The target was PNPL.19, from Nocardiopsis.

Target sequence: MNSTVITSFGYRHPGGIPTNADLVVDLRHRLYNPPEDPKVRAAMVAATGLEEHVRAYVLATDGADEVISEILAAMDTLRAQKGRPLRVAIGCQGGRHRSVVIAAEVASATGATVVHRDVTLPVIR

Starting nanobody, numbered sequentially along the chain: EVQLVESGGGVVQPGGSLRLSCVASRITFGIEHMAWYRQTPGNQRDWLATILSSGRAYYADSVKGRFTVSRDNAKNTVYLQMNSLRPEDTALYYCRDRQGDYWGQGTLVTVSS

Binding was never measured; every structure and effect described here was computed.

## Candidate 1: R96Q and Q99N

Both mutations fell in the nanobody's CDR3, where R96 grazed target D76 and Q99 grazed target G111. Together they were predicted to improve binding greatly, and this candidate became the template, the design on which further mutations were made.

Neither new residue held a steady contact, but the interface shifted. Nanobody Q44 now packed on target A80 and T50 on target A109, while the backbone of W47 hydrogen-bonded to target D76. Nanobody H33 and Y37 lost their hydrogen bonds, and W47 left target S69. The benefit was probably indirect.

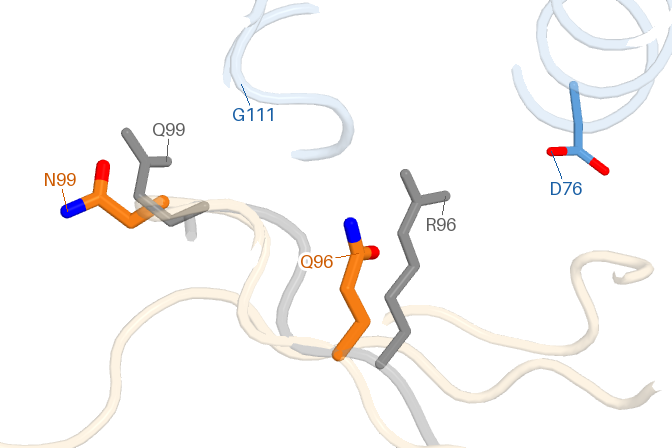
R96Q and Q99N with target D76 and G111, showing old side chains in gray, new ones in orange and target residues in blue. Dashes in these pictures mark polar contacts in a single prediction; the description keeps to bonds found in a majority of the models.

## Candidate 2: N99Q

Nanobody N99, which had no stable partner on the target, went back to glutamine. The modelled interaction got much weaker.

Glutamine found no partner either, so contacts did not explain the loss. In this template, the shorter side chain may have suited the loop's shape.

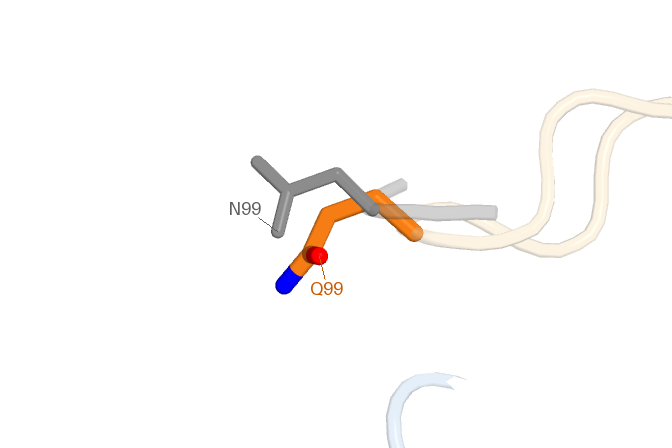
N99Q, with no target residue near enough to draw.

## Candidate 3: R98V and N99Q

The same reversal was paired with a mutation of CDR3's R98, which hydrogen-bonded to the backbone of target A109. This was predicted to impair binding.

Valine packed against target T110, and Q99 remained unengaged. The loss was smaller than with N99Q alone, so valine may have partly compensated.

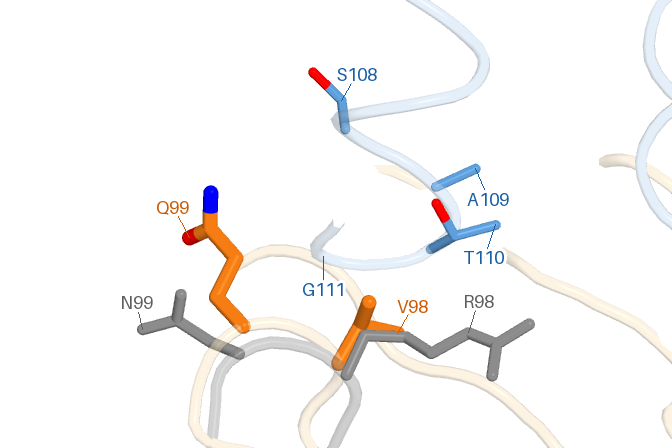
R98V and N99Q beside target S108, A109, T110 and G111.

## Candidate 4: E32S and S54T

Neither E32 in CDR1 nor S54 in CDR2 touched the target consistently. Mutating both made the modelled interaction far weaker.

The replacements made no lasting contacts, yet nanobody Q44 lost target A80 and L52 lost target E105. Residues outside the interface may have helped position those within it.

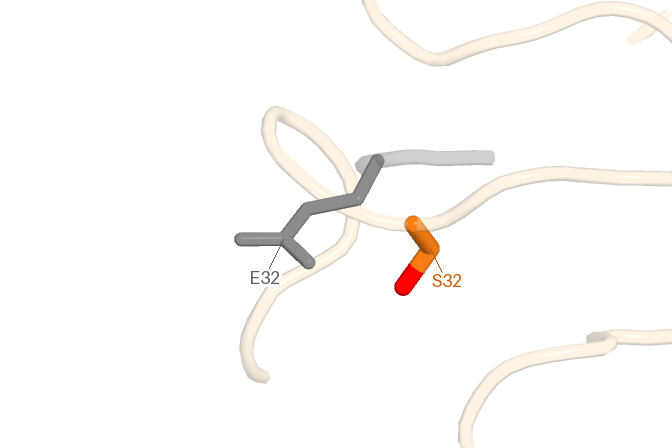
E32S, with no target residue within drawing range.

## Candidate 5: H33Y and R56V

In CDR1, H33 rested on target S108. In CDR2, R56 formed salt bridges with target D65 and E105, packed on target L59 and hydrogen-bonded to its backbone. The two mutations were predicted to impair binding severely.

The nanobody could not be placed reliably. Valine lacked arginine's reach and charge, and tyrosine may have crowded position 33; either could have been responsible.

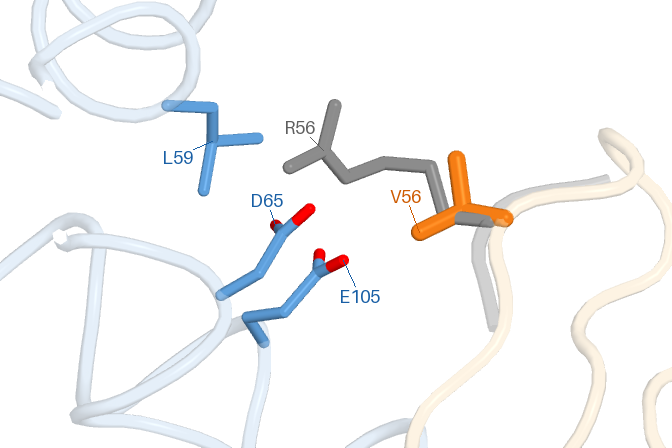
R56V overlaid on the template's pose, with target L59, D65 and E105.

## Candidate 6: L52P and Y58I

In CDR2, L52 lay against target E105, S108 and A109. Nearby Y58 covered target D65, I68, S69, L72 and E105, also hydrogen-bonding to E105. With both replaced, the modelled interaction weakened sharply.

No dependable pose emerged. Proline may have distorted the loop, and isoleucine offered neither tyrosine's broad ring nor its hydroxyl.

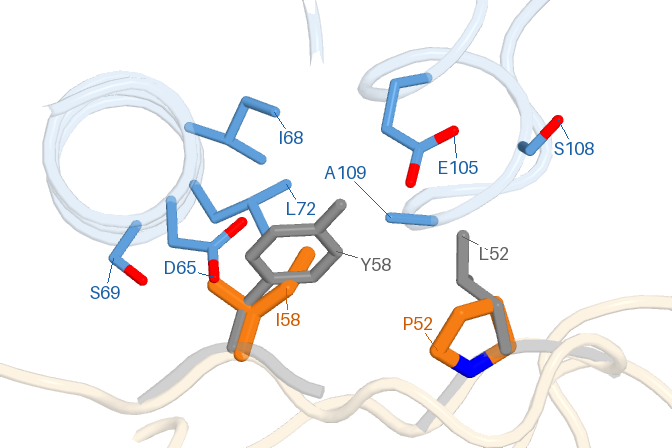
L52P and Y58I on the template's pose, with target D65, I68, S69, L72, E105, S108 and A109.

## Candidate 7: L52H and R56Y

Here aromatic rings replaced nanobody L52, on target E105, S108 and A109, and R56, with its salt bridges and hold on target L59. A large loss of binding was predicted.

The binding position was uncertain. Histidine may have fitted the leucine's space poorly, while tyrosine could not supply a positive charge beside the target's acids.

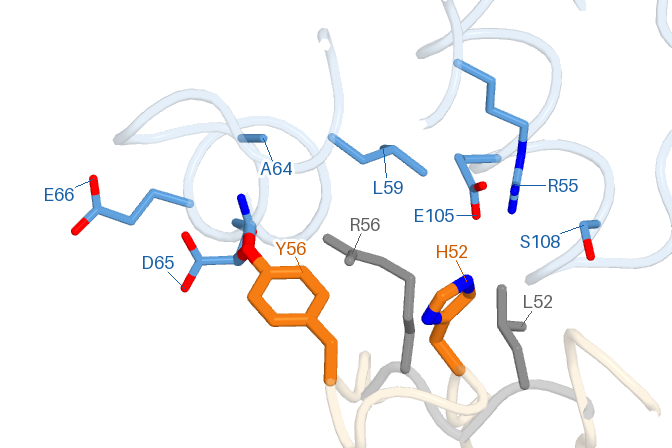
L52H and R56Y amid target L59, D65, E105 and S108.

## Candidate 8: T50E and Y58F

T50 in CDR2 packed on target A109, and Y58 donated its hydrogen bond to target E105. The modelled interaction became much weaker with this pair.

Again the pose was unresolved. Phenylalanine kept the ring but dropped the hydroxyl, and glutamate brought negative charge toward a small nonpolar residue. Their effects could not be separated.

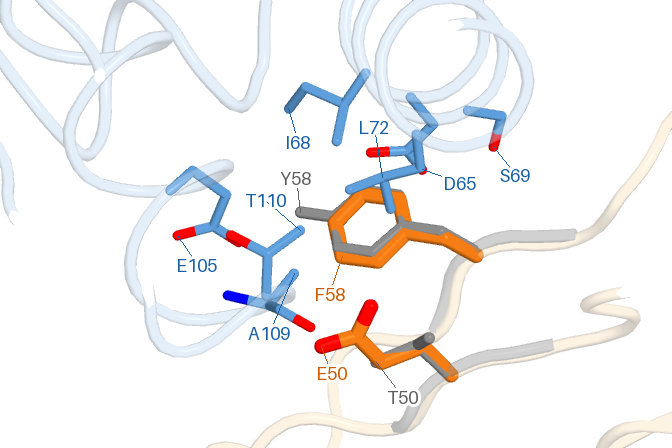
T50E and Y58F on the template's pose, with target I68, L72, E105 and A109.

## Candidate 9: H33A

Nanobody H33, which leaned on target S108, was trimmed to alanine. This was predicted to improve binding, and the candidate became the template.

A33 packed on target A109 instead. Nanobody L52 lost its contact with target E105, and R56 its hydrogen bond to target L59. A methyl group probably fitted this end of the target helix more comfortably than a ring did.

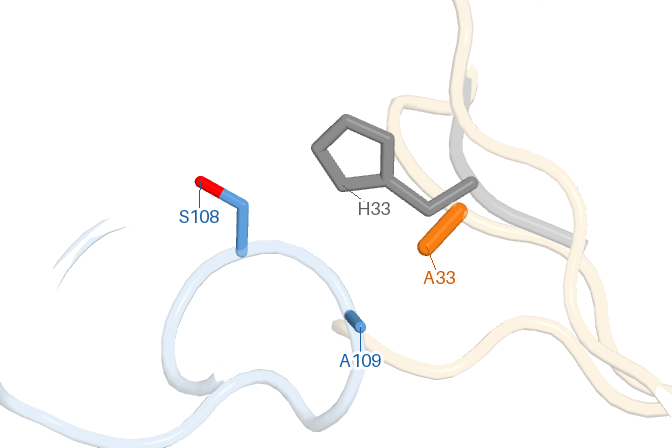
H33A beside target S108 and A109.

## Candidate 10: S54T and N99Q

Nanobody S54 still had no steady contact, while N99 now brushed target S108 and G111. Mutating both left predicted binding essentially unchanged, and the template stayed.

T54 remained free, and Q99 skimmed only target G111. At target D76, packing by nanobody Y37 replaced the hydrogen bond from W47. The earlier cost of N99Q therefore seemed to depend on the surrounding sequence.

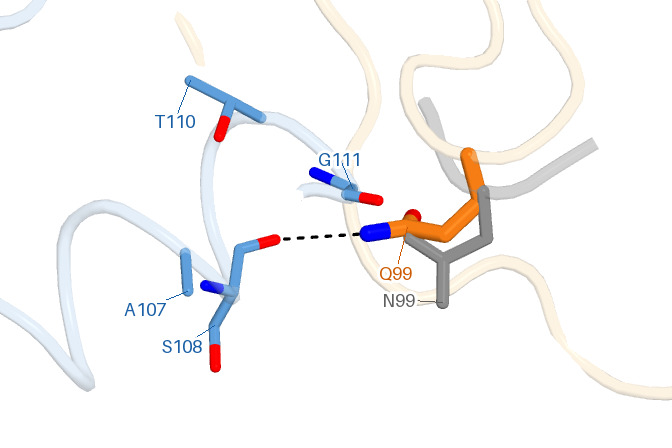
N99Q near target A107, S108, T110 and G111.

## Candidate 11: L52D and R98A

Nanobody L52 packed on target S108 and A109, while R98 bonded to the backbone of target A109 and lay against T110. These mutations were predicted to impair binding heavily.

No trustworthy pose was found. Aspartate may have been repelled by nearby target E105, and alanine had little with which to replace arginine's contacts.

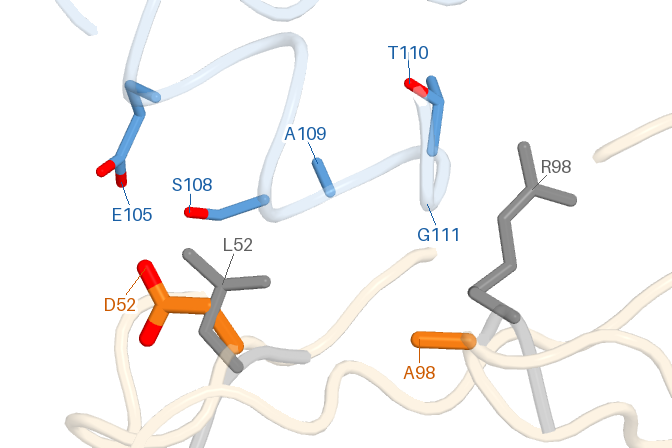
L52D and R98A on the template's pose, with target E105, S108, A109 and T110.

## Candidate 12: R98V

This time nanobody R98, with its contacts to target A109 and T110, was mutated alone. The modelled interaction got far weaker.

The nanobody adopted a different pose, with V98 on target Y57 and A60. In this template, arginine's hydrogen bond may have helped fix the orientation.

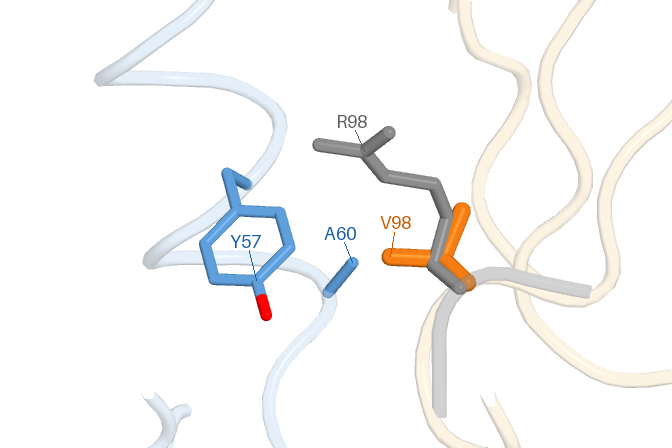
R98V near target Y57 and A60, with the template laid onto the candidate's pose.

## Candidate 13: A33Q and Y58H

Nanobody A33 sat on target A109, and Y58 spanned the patch around target I68, L72 and E105. Replacing them was predicted to impair binding greatly.

The complex had no reliable arrangement. Glutamine may have been too large at 33, or histidine too short and polar to stand in for tyrosine.

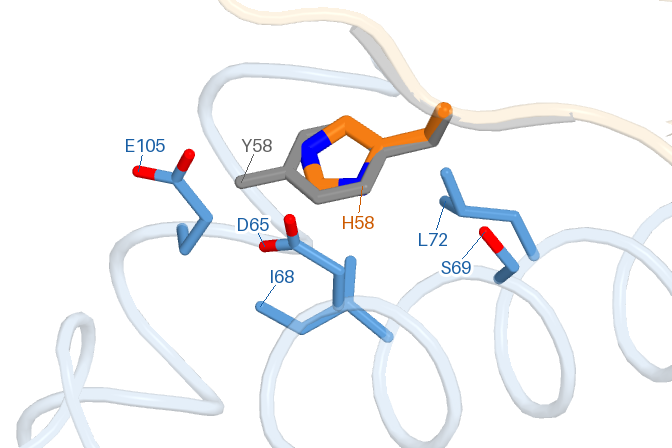
Y58H on the template's pose, with target D65, I68, S69, L72 and E105.

## Candidate 14: Q96R and R98V

Nanobody Q96, without a steady contact, returned to arginine, while R98, on target A109 and T110, became valine. The modelled interaction got stronger, making this the new template.

V98 packed on target T110, and R96 held no stable contact. Since R98V alone had fared badly on the same template, R96 evidently made the difference. It may have preserved the loop's charge or shape, though contacts did not show how.

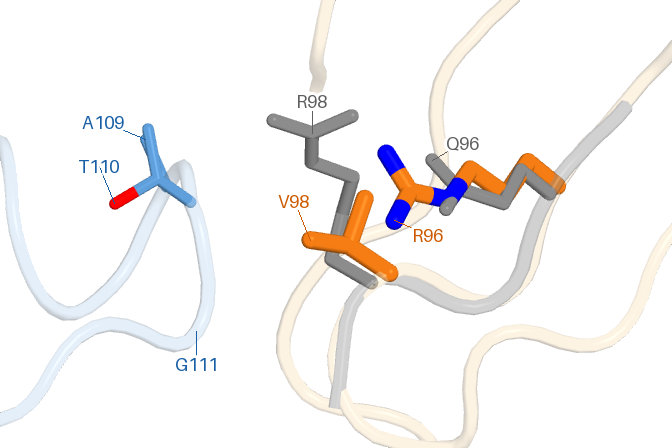
Q96R and R98V with target A109, T110 and G111.

## Candidate 15: L52A and R56N

In this template, nanobody L52 touched target E105, S108 and A109, and R56 only packed on target L59. Shortening both was predicted to impair binding substantially.

A52 kept target S108 and A109, and N56 hydrogen-bonded to target E105. Nanobody Y37 and S53 gained hydrogen bonds to target D76 and S108, respectively. However, Q44 left target A80, W47 lost its bond to target D76, and Y58 left target S69. The new bonds apparently did not repay the lost contacts.

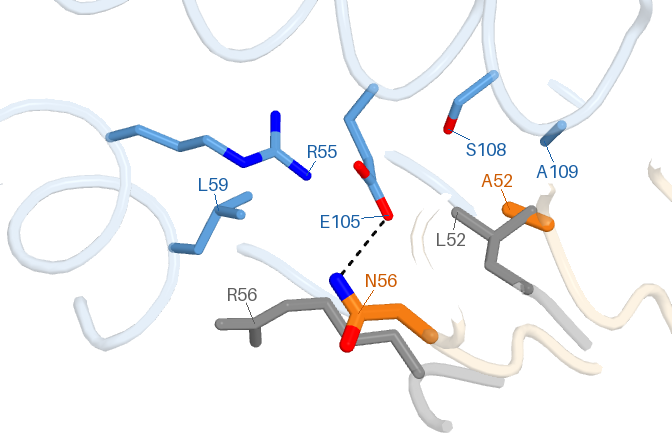
L52A and R56N with target L59, E105, S108 and A109.

## Candidate 16: R56Y and V98I

Nanobody R56 lay on target L59, and V98 on target T110. With tyrosine and isoleucine in their places, the modelled interaction weakened greatly.

The pose was too uncertain to interpret. Losing arginine was one plausible cause, but isoleucine's extra bulk could not be excluded.

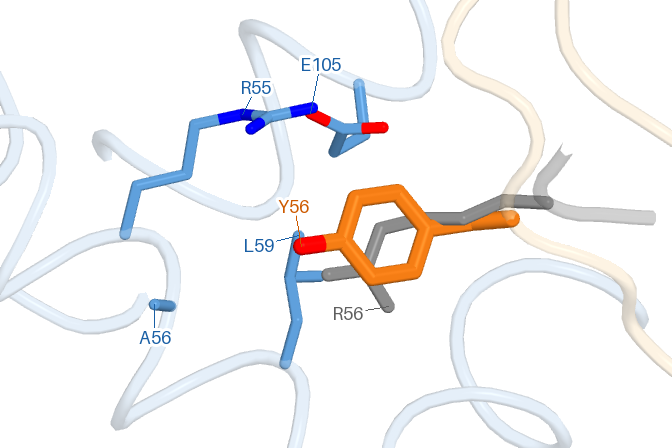
R56Y near target R55, A56, L59 and E105.

## Candidate 17: R56Y and Y59F

Mutation of nanobody R56, on target L59, was combined with one at Y59 in CDR2, whose backbone hydrogen-bonded to target S69. The predicted loss of binding was large.

F59 kept that bond, which needed no side-chain hydroxyl. Y56 packed on target D65 rather than L59, and nanobody Y58 lost target S69. This pointed toward position 56, although R56Y was never tested alone.

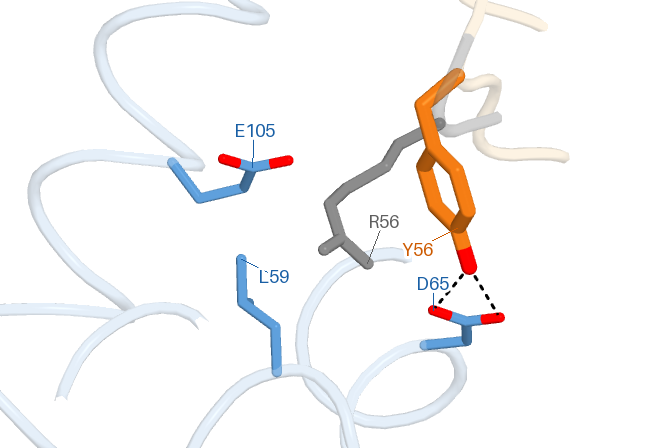
R56Y beside target L59, D65 and E105.

## What the target favored

Candidate 14 was the best overall, differing from the start by H33A, R98V and Q99N. Its interface was modelled with confidence, and its predicted binding was far stronger than the starting nanobody's.

Final sequence: EVQLVESGGGVVQPGGSLRLSCVASRITFGIEAMAWYRQTPGNQRDWLATILSSGRAYYADSVKGRFTVSRDNAKNTVYLQMNSLRPEDTALYYCRDVNGDYWGQGTLVTVSS

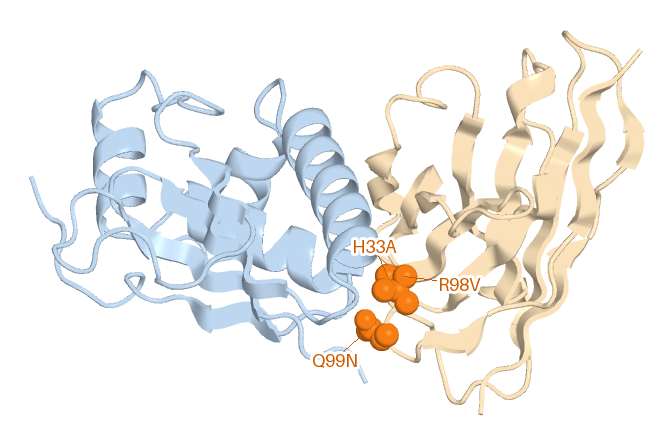
The final complex, with the target pale blue, the nanobody pale orange and mutated side chains as orange spheres.

The predictions favored a largely helical site held by CDR2. Nanobody position 58 suited tyrosine, with its ring across target D65, I68, S69 and L72 and its hydroxyl on E105. Position 52 suited nonpolar leucine against target E105, S108 and A109, and position 56 a long, positive arginine on target L59, near the acids. Every replacement of these three fared badly, though always alongside a second mutation. Framework W47 and Q44 extended the interface over target L72, A73, D76 and A80, and the backbone at 59 held target S69.

Around target A109 and T110, the predictions favored compact side chains: alanine at 33, threonine at 50 and valine at 98, the last beneficial only together with R96. Asparagine at 99 was the safer choice, despite making little contact. They argued against bulk at 33, acids at 50 or 52, giving up R56 or Y58, and assuming that a residue off the interface was free to change.